Target, a bacterial plasmid stabilization system protein: MRIVWTRSALRDAYAQADYIARSNPLAAARLLEDLLDAADGLVLFPDRGRPGRNGTRELTLVPPFVMVYAVDRAAGEVRVLRVWHGAQQH

Starting nanobody: QVQLVESGGGLVQAGGSLRLSCAASGYTISSTETGWFRQAPGKEREGVAAMLKPKNELLYADSVKGRFTISRDKGKNTVYLQMDSLKPEDTATYYCAAVARLGRGFSFLHWGQGTQVTVSS

A model of the two together, with the target as the first chain:
Amino acid sequence: MRIVWTRSALRDAYAQADYIARSNPLAAARLLEDLLDAADGLVLFPDRGRPGRNGTRELTLVPPFVMVYAVDRAAGEVRVLRVWHGAQQH
Amino acid sequence: QVQLVESGGGLVQAGGSLRLSCAASGYTISSTETGWFRQAPGKEREGVAAMLKPKNELLYADSVKGRFTISRDKGKNTVYLQMDSLKPEDTATYYCAAVARLGRGFSFLHWGQGTQVTVSS
């Protein structure tokens, strides 16, 4: 089992961190690390997140953000698809 | 090169205790998620215990909860599994696994070679 971040998910994470970095660069770096760590734990426990739309799952370990992911057991992958701020409608 | 080496396995009577060690080289164990897995003959490998981030959450399989404790020693770059009140059904090969990041957006599991635990009744 491995973690793969899509290009969209990486852009989401860096965009959230860039916004925070304008006033607090250390908090931005911690956010990125926390998001990466939260995703990494999914190779150990892929069902840790709650069910989401269209067969996806959602991980909420790094408030206020929601990490949307899919588990592809045939490919042996957990794919991180998007990272949303919890107040955003997507 | 990243390596994980398990030790501390052996033969023990039911009700006994063992402590497994997983020594890491090639990266810092405290900077990643780490877990213990086990596999009995003819069965699929199953998760036993994990030390997860970002909140240093400890997770255990229901079958070992209250009996097994995962811990680490940052100074020795080592993760431990303390196994108390051992039962014959705990008999398995025990594997240490750690998450390795290759770069931004890719992570996979590194596995140790395993150590045998045999619990006799």
């Amino acid at each position: 089992m491995r973690i793969v971040w899509t290009r969209s998910a990486l852009r989401d994470a860096y965009a959230q961190a860039d916004y925070i970095a304008r006033s607090n660069p250390l908090a931005a770096a911690r956010l990125l690390e926390d998001l990466l760590d939260a995703a990494d734990g999914l190779v150990l426990f892929p069902d840790r997140g709650r069910p989401g739309r269209n067969g996806t799952r959602e991980l909420t370990l790094v408030p206020p953000f929601v990490m949307v992911y899919a588990v592809d057991r045939a490919a042996g992958e957990v794919r991180v698809l998007r990272v949303w701020h919890g107040a955003q409608q997507h | 090169q990243v390596q994980l080496v398990e030790s501390g396995g052996g033969l023990v009577q039911a009700g006994g205790s063992l402590r497994l060690s997983c020594a890491a080289s090639g990266y810092t164990i405290s900077s990643t998620e780490t877990g213990w897995f086990r596999q009995a003959p003819g069965k699929e490998r199953e998760g036993v215990a994990a030390m997860l981030k970002p909140k240093n959450e400890l997770l255990y399989a229901d079958s070992v909860k209250g009996r097994f404790t995962i811990s680490r020693d940052k100074g020795k770059n080592t993760v431990y599994l303390q196994m108390d009140s051992l039962k014959p059904e705990d008999t398995a090969t025990y594997y240490c696994a750690a998450v390795a990041r290759l770069g931004r957006g890719f992570s996979f599991l590194h596995w140790g070679q395993g150590t045998q635990v045999t619990v006799s009744s």

The site has an acidic helical face (target E33, D37 and D40), a hydrophobic patch (target V43, L44 and F45) bordered by target R48, and a strand edge (target I3 to W5) that pairs with the binder's CDR3 backbone. Numbering runs sequentially along each chain, not by an antibody scheme.

All structures and outcomes here are computed, and none has been checked by experiment. Every mutation is in the binder, and each variant is built on and compared with the baseline, meaning the best design so far.

R101->K changes the CDR3 arginine that forms salt bridges with target E33, D37 and D40 and rests against target L36. Of the two designs, the baseline is the better predicted binder. The variant has no reliable docking position. Charge alone seems insufficient, perhaps because lysine cannot span several carboxylates as arginine's broad guanidinium group can.

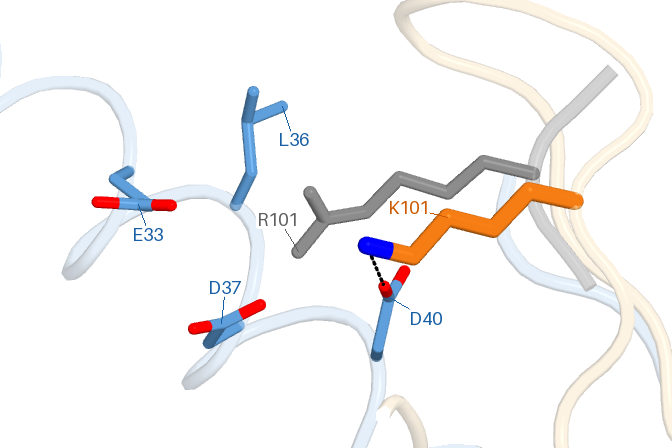
R101->K, with the old side chain gray, the new one orange, and target E33, L36, D37 and D40 blue. Only one of the repeated predictions is pictured each time, with dashes for its possible hydrogen bonds; the text follows the consensus of the predictions, so the two can differ.

E33->H/R104->V replaces a CDR1 glutamate close to the like charges of target D37 and D40, and a CDR3 arginine hydrogen-bonded to target Y14. Carrying both, the nanobody is predicted to bind about like the baseline, which stays. Binder H33 hydrogen-bonds to the target D37 backbone, but V104 only grazes the target and binder P54 loses its packing. Gains and losses may cancel.

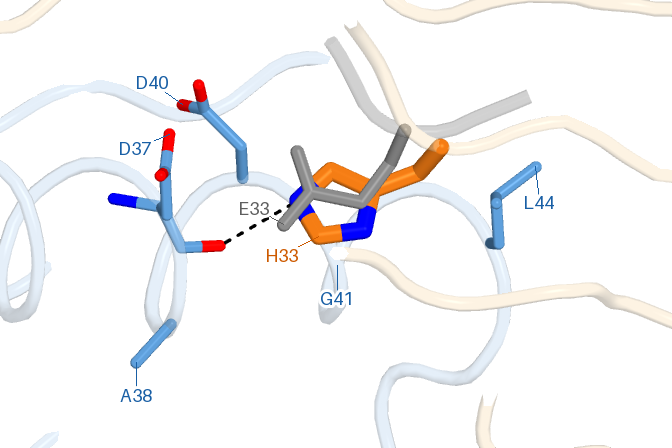
E33->H beside target D37, D40, G41 and L44.

R101->D/L109->F reverses the charge facing the three target acids and enlarges a CDR3 leucine lying on target V43 and L44. Versus the baseline, predicted binding is far worse, and no dependable complex emerges. Repulsion of the aspartate is a likely cause, though the phenylalanine may contribute.

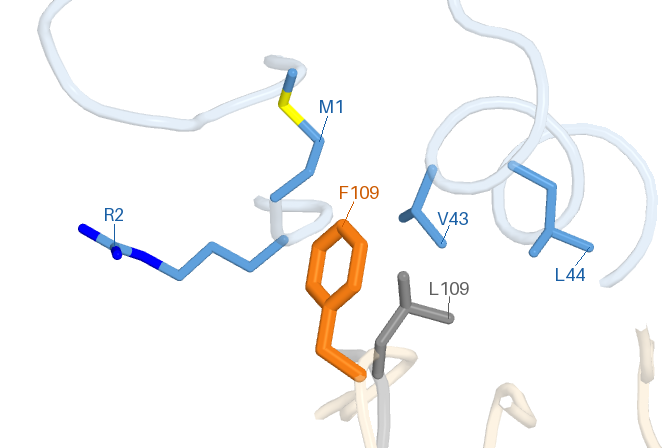
L109->F overlaid on the baseline pose, near target M1, R2, V43 and L44.

V99->R puts a long, charged side chain where a CDR3 valine touches target D40. Predicted binding suffers. The nanobody cannot be placed with confidence, so it is only an inference that arginine is too large here despite its complementary charge.

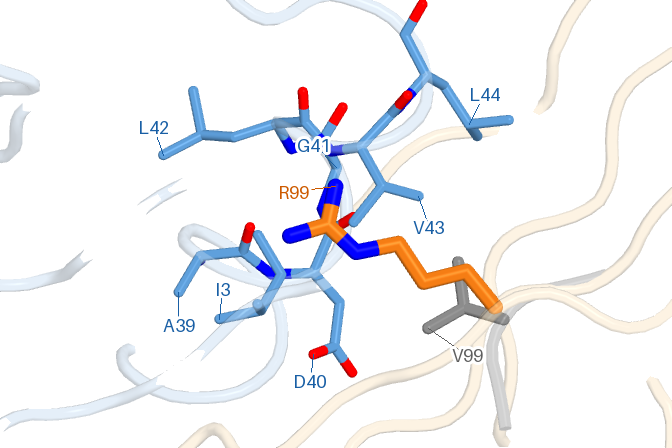
V99->R overlaid on the baseline pose, near target D40, V43 and L44.

L52->F/S107->D alters a CDR2 leucine against target L44 and R48, and a CDR3 serine that hydrogen-bonds to target D40 and pairs backbones with target I3. The result is weaker predicted binding, with uncertain geometry. Aspartate would swap a hydrogen-bond donor for a repelling charge, but neither mutation is tested alone.

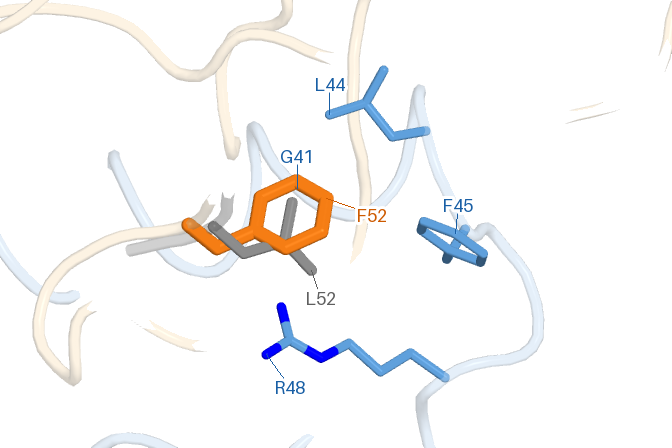
L52->F overlaid on the baseline pose, near target G41, L44, F45 and R48.

V99->W/G105->Y puts aromatics in place of the valine on target D40 and the CDR3 glycine whose backbone pairs with target W5. Between this and the baseline, the prediction favors the baseline by far. No convincing pose is found. Either ring could crowd CDR3 away from the target.

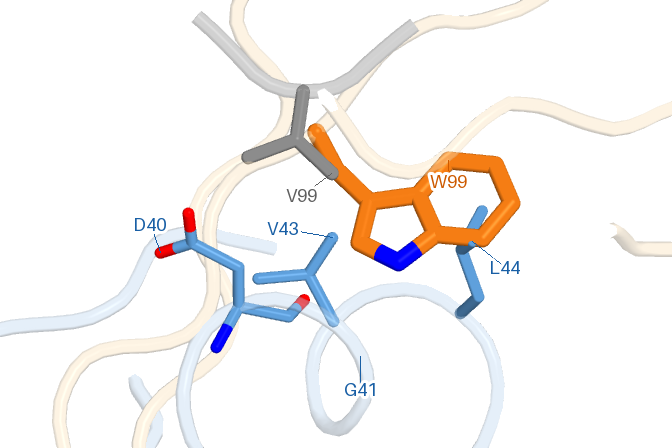
V99->W overlaid on the baseline pose, near target D40, G41, V43 and L44.

V99->T gives that same contact with target D40 a hydroxyl in place of a methyl. With it, the nanobody is expected to bind much like the baseline, so valine stays. Threonine still touches target D40, although binder P54 loses target A38. A small, branched shape may matter more here than strict hydrophobicity.

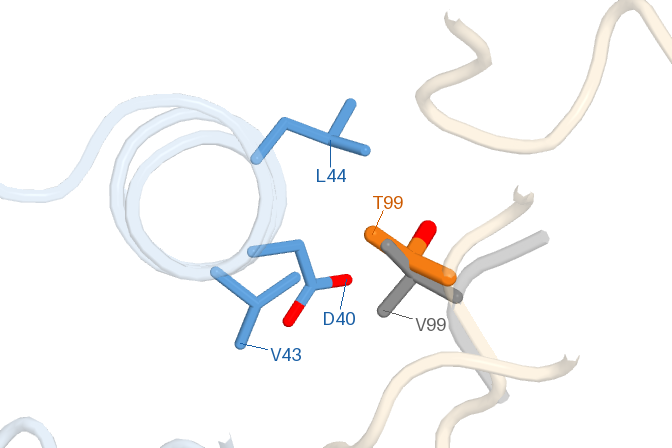
V99->T beside target D40, V43 and L44.

L52->F/R101->N changes the leucine on target L44 and R48 along with the arginine bridging the target acids. Against the baseline, it is predicted to bind worse, and its placement is unreliable. Asparagine cannot make those salt bridges, which could explain the drop without settling the phenylalanine's role.

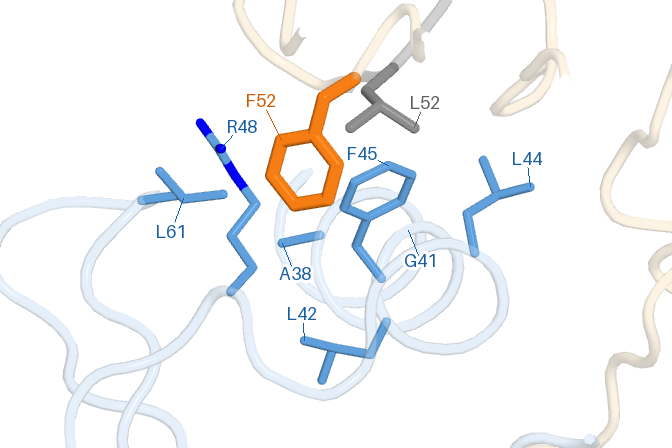
L52->F among target G41, L44, F45, R48 and L61.

A50->V/S107->D enlarges a CDR2 alanine tucked against target L44 and F45, and replaces the serine bonded to target D40. Modelled binding suffers badly, leaving no trustworthy interface to inspect. Both variants with binder D107 fare poorly, consistent with repulsion from target D40, though valine may also be a tight fit.

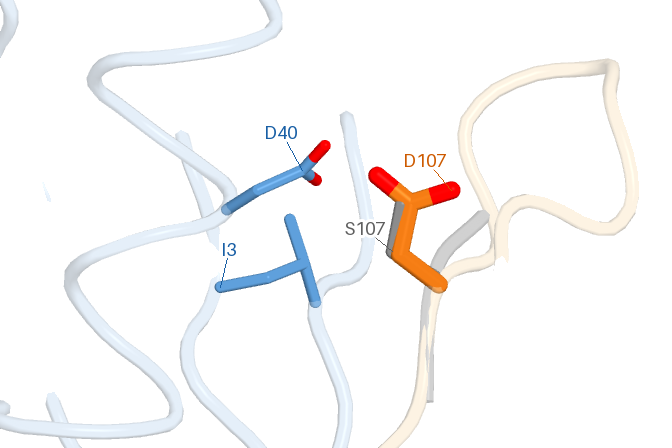
S107->D beside target I3 and D40.

E33->N/F106->R neutralizes the glutamate near target D37 and D40 and replaces a CDR3 phenylalanine resting on target V4. This produces tighter predicted binding, and both mutations enter the baseline. Binder N33 hydrogen-bonds to the target D37 backbone and touches target D40 and G41. Binder R106 sits near the like charge of target R2, and binder K53 loses its salt bridge to target D37. Relief of acid repulsion is therefore a plausible reason, although it is not isolated.

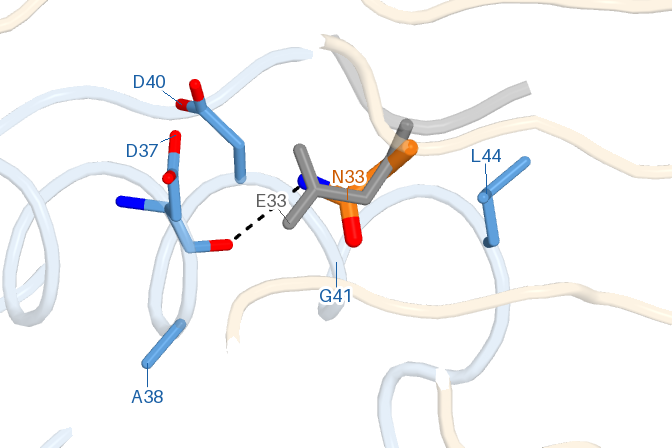
E33->N beside target D37, D40, G41 and L44.

L52->R/V99->S replaces the leucine now touching target G41, L44 and R48, and the valine now touching target D40, V43 and L44. Of the two designs, the baseline is much the better predicted binder. The variant finds no clear orientation. Arginine may be repelled by target R48, while serine offers less packing surface.

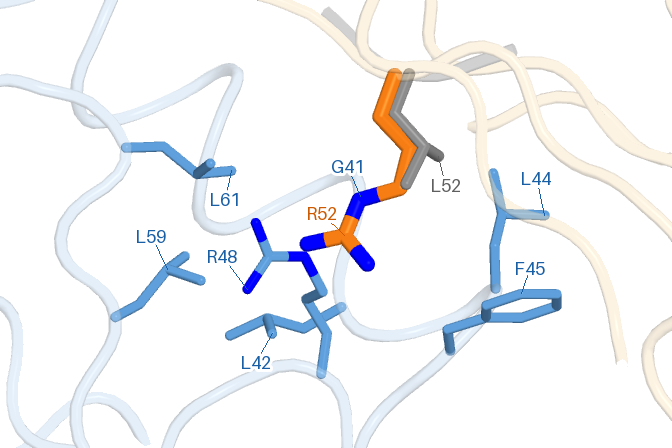
L52->R among target G41, L44, F45 and R48.

T34->F/G35->Y changes two CDR1 residues that only brush target L44. Carrying these rings, the nanobody is predicted to bind far worse and has no well-defined pose. The old contacts explain little, but so much bulk could disturb the nanobody's own fold.

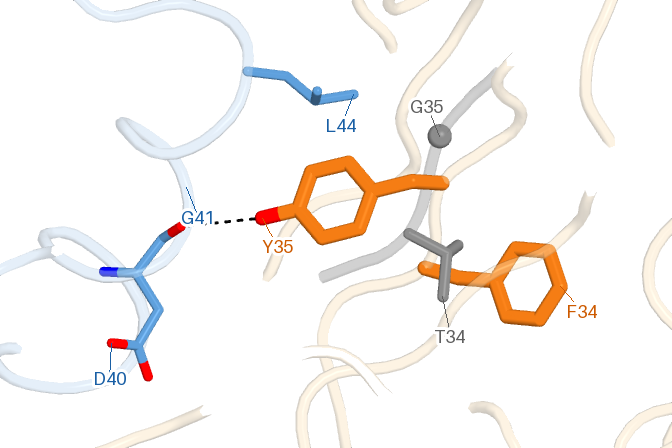
T34->F/G35->Y near target D40, G41 and L44.

N33->D/K55->R alters the asparagine bonded to the target D37 backbone and a CDR2 lysine bonded to the target L61 backbone. Versus the baseline, computed binding is worse. Binder R55 keeps its bond, D33 of the binder switches to the target G41 backbone, and binder K53 regains its salt bridge. Returning an acid to this acidic face probably outweighs that gain.

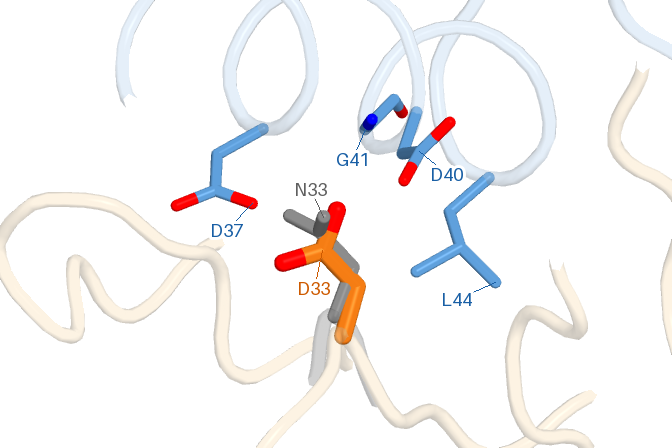
N33->D beside target D37, D40, G41 and L44.

L52->T puts a smaller, polar residue where leucine meets target G41, L44 and R48. Predicted binding improves greatly, and this becomes the baseline. Threonine hardly reaches target L44 or R48, and binder V99 and L109 both lose their packing against target L44. The contacts do not explain the gain, though leucine may have been too bulky.

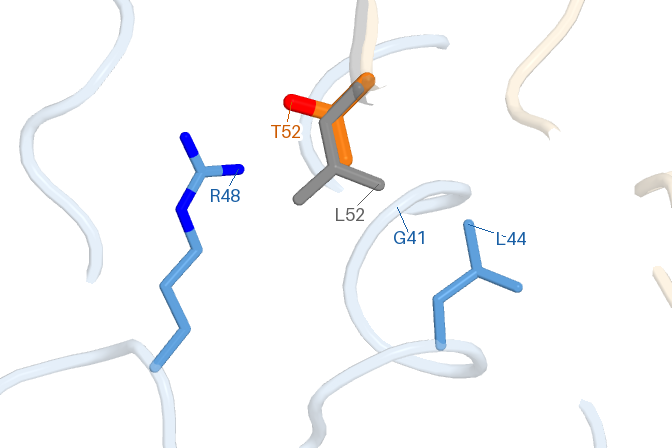
L52->T beside target G41, L44 and R48.

K53->L/F108->E replaces a CDR2 lysine leaning on target D37 and a CDR3 phenylalanine skimming target M1 and R2. The pair yields tighter predicted binding, and both are carried forward. Binder L53 keeps the contact, binder E108 just grazes target R2, and binder V99 picks up target V43. Long-range attraction to target R2 might help, but neither mutation can be credited separately.

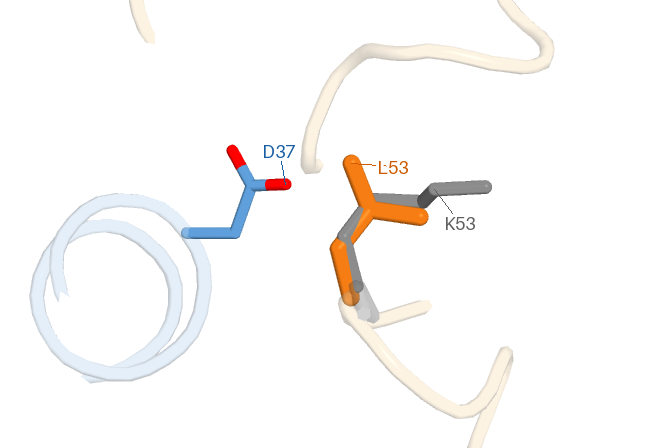
K53->L beside target D37.

A50->I/T52->W enlarges the alanine on target L44 and F45, and the threonine, which in this baseline hydrogen-bonds to target R48. The baseline is the better predicted binder by a wide margin. Isoleucine keeps both neighbors, while tryptophan bonds to the target A38 backbone and spreads over target G41, F45, R48, L61 and others. More contact need not mean a better fit: crowding or loss of the threonine's bond may cost more.

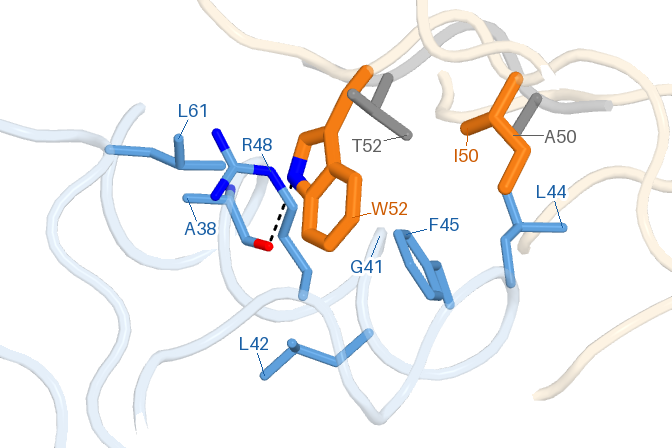
A50->I/T52->W among target A38, L44, F45, R48 and L61.

N33->Q/L59->R lengthens the amide bonded to the target D37 backbone and replaces a CDR2 leucine lying on target F45 and R48. With these, the nanobody is expected to bind worse than the baseline. Glutamine bonds to the backbones of target D37 and G41, and binder V99 loses target V43. Arginine keeps the leucine's contacts but brings positive charge beside target R48, a plausible penalty.

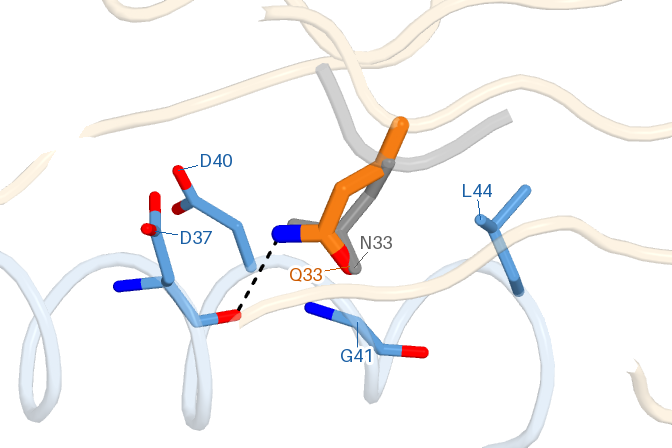
N33->Q beside target D37, D40, G41 and L44.

T52->A/P54->R changes the threonine bonded to target R48 and a CDR2 proline seated on target D34 and A38. Versus the baseline, modelled binding is far worse. Alanine makes no lasting contact, and binder N33 loses target G41. Arginine forms a salt bridge with target D34 but also approaches target R30. The lost hydrogen bond, charge repulsion and a less rigid loop could each contribute.

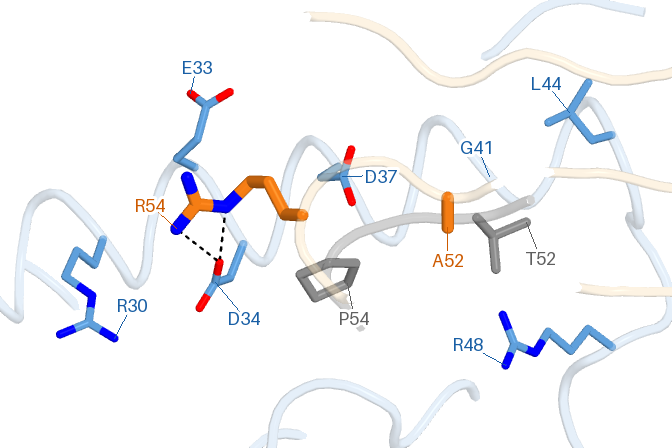
T52->A/P54->R near target R30, E33, D34, D37 and R48.

The best design overall carries E33->N/L52->T/K53->L/F106->R/F108->E. It is predicted to bind far better than the starting nanobody, with a confidently modelled interface.

Final sequence: QVQLVESGGGLVQAGGSLRLSCAASGYTISSTNTGWFRQAPGKEREGVAAMTLPKNELLYADSVKGRFTISRDKGKNTVYLQMDSLKPEDTATYYCAAVARLGRGRSELHWGQGTQVTVSS

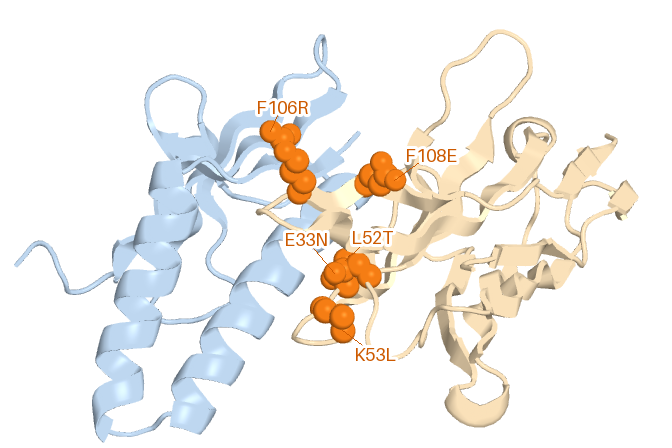
The final complex, with the target pale blue, the binder pale orange, and side chains that differ from the start as orange spheres.

On the acidic helix, the predictions favor arginine at binder 101, reaching target E33, D37 and D40, and even lysine falls short. Around it they favor uncharged binder residues: asparagine at 33, serine at 107, and compact valine or threonine at 99, with L53 and P54 lying along the helix. The backbones of binder G105 and S107 hold the target's strand edge.

Over the hydrophobic patch, the favored design keeps binder F37, A50, L59 and L109. Binder T52 and E57 engage target R48, and binder K55 reaches the target L61 backbone. Threonine at binder 52 is the one predicted gain traced to a single mutation.

The predictions argue against acids at binder 33, 101 and 107, arginine at binder 52 or 59 near target R48, and added bulk at binder 34, 35, 50, 52, 99 and 105. Most of those warnings come from paired mutations, so they are less certain for any one position.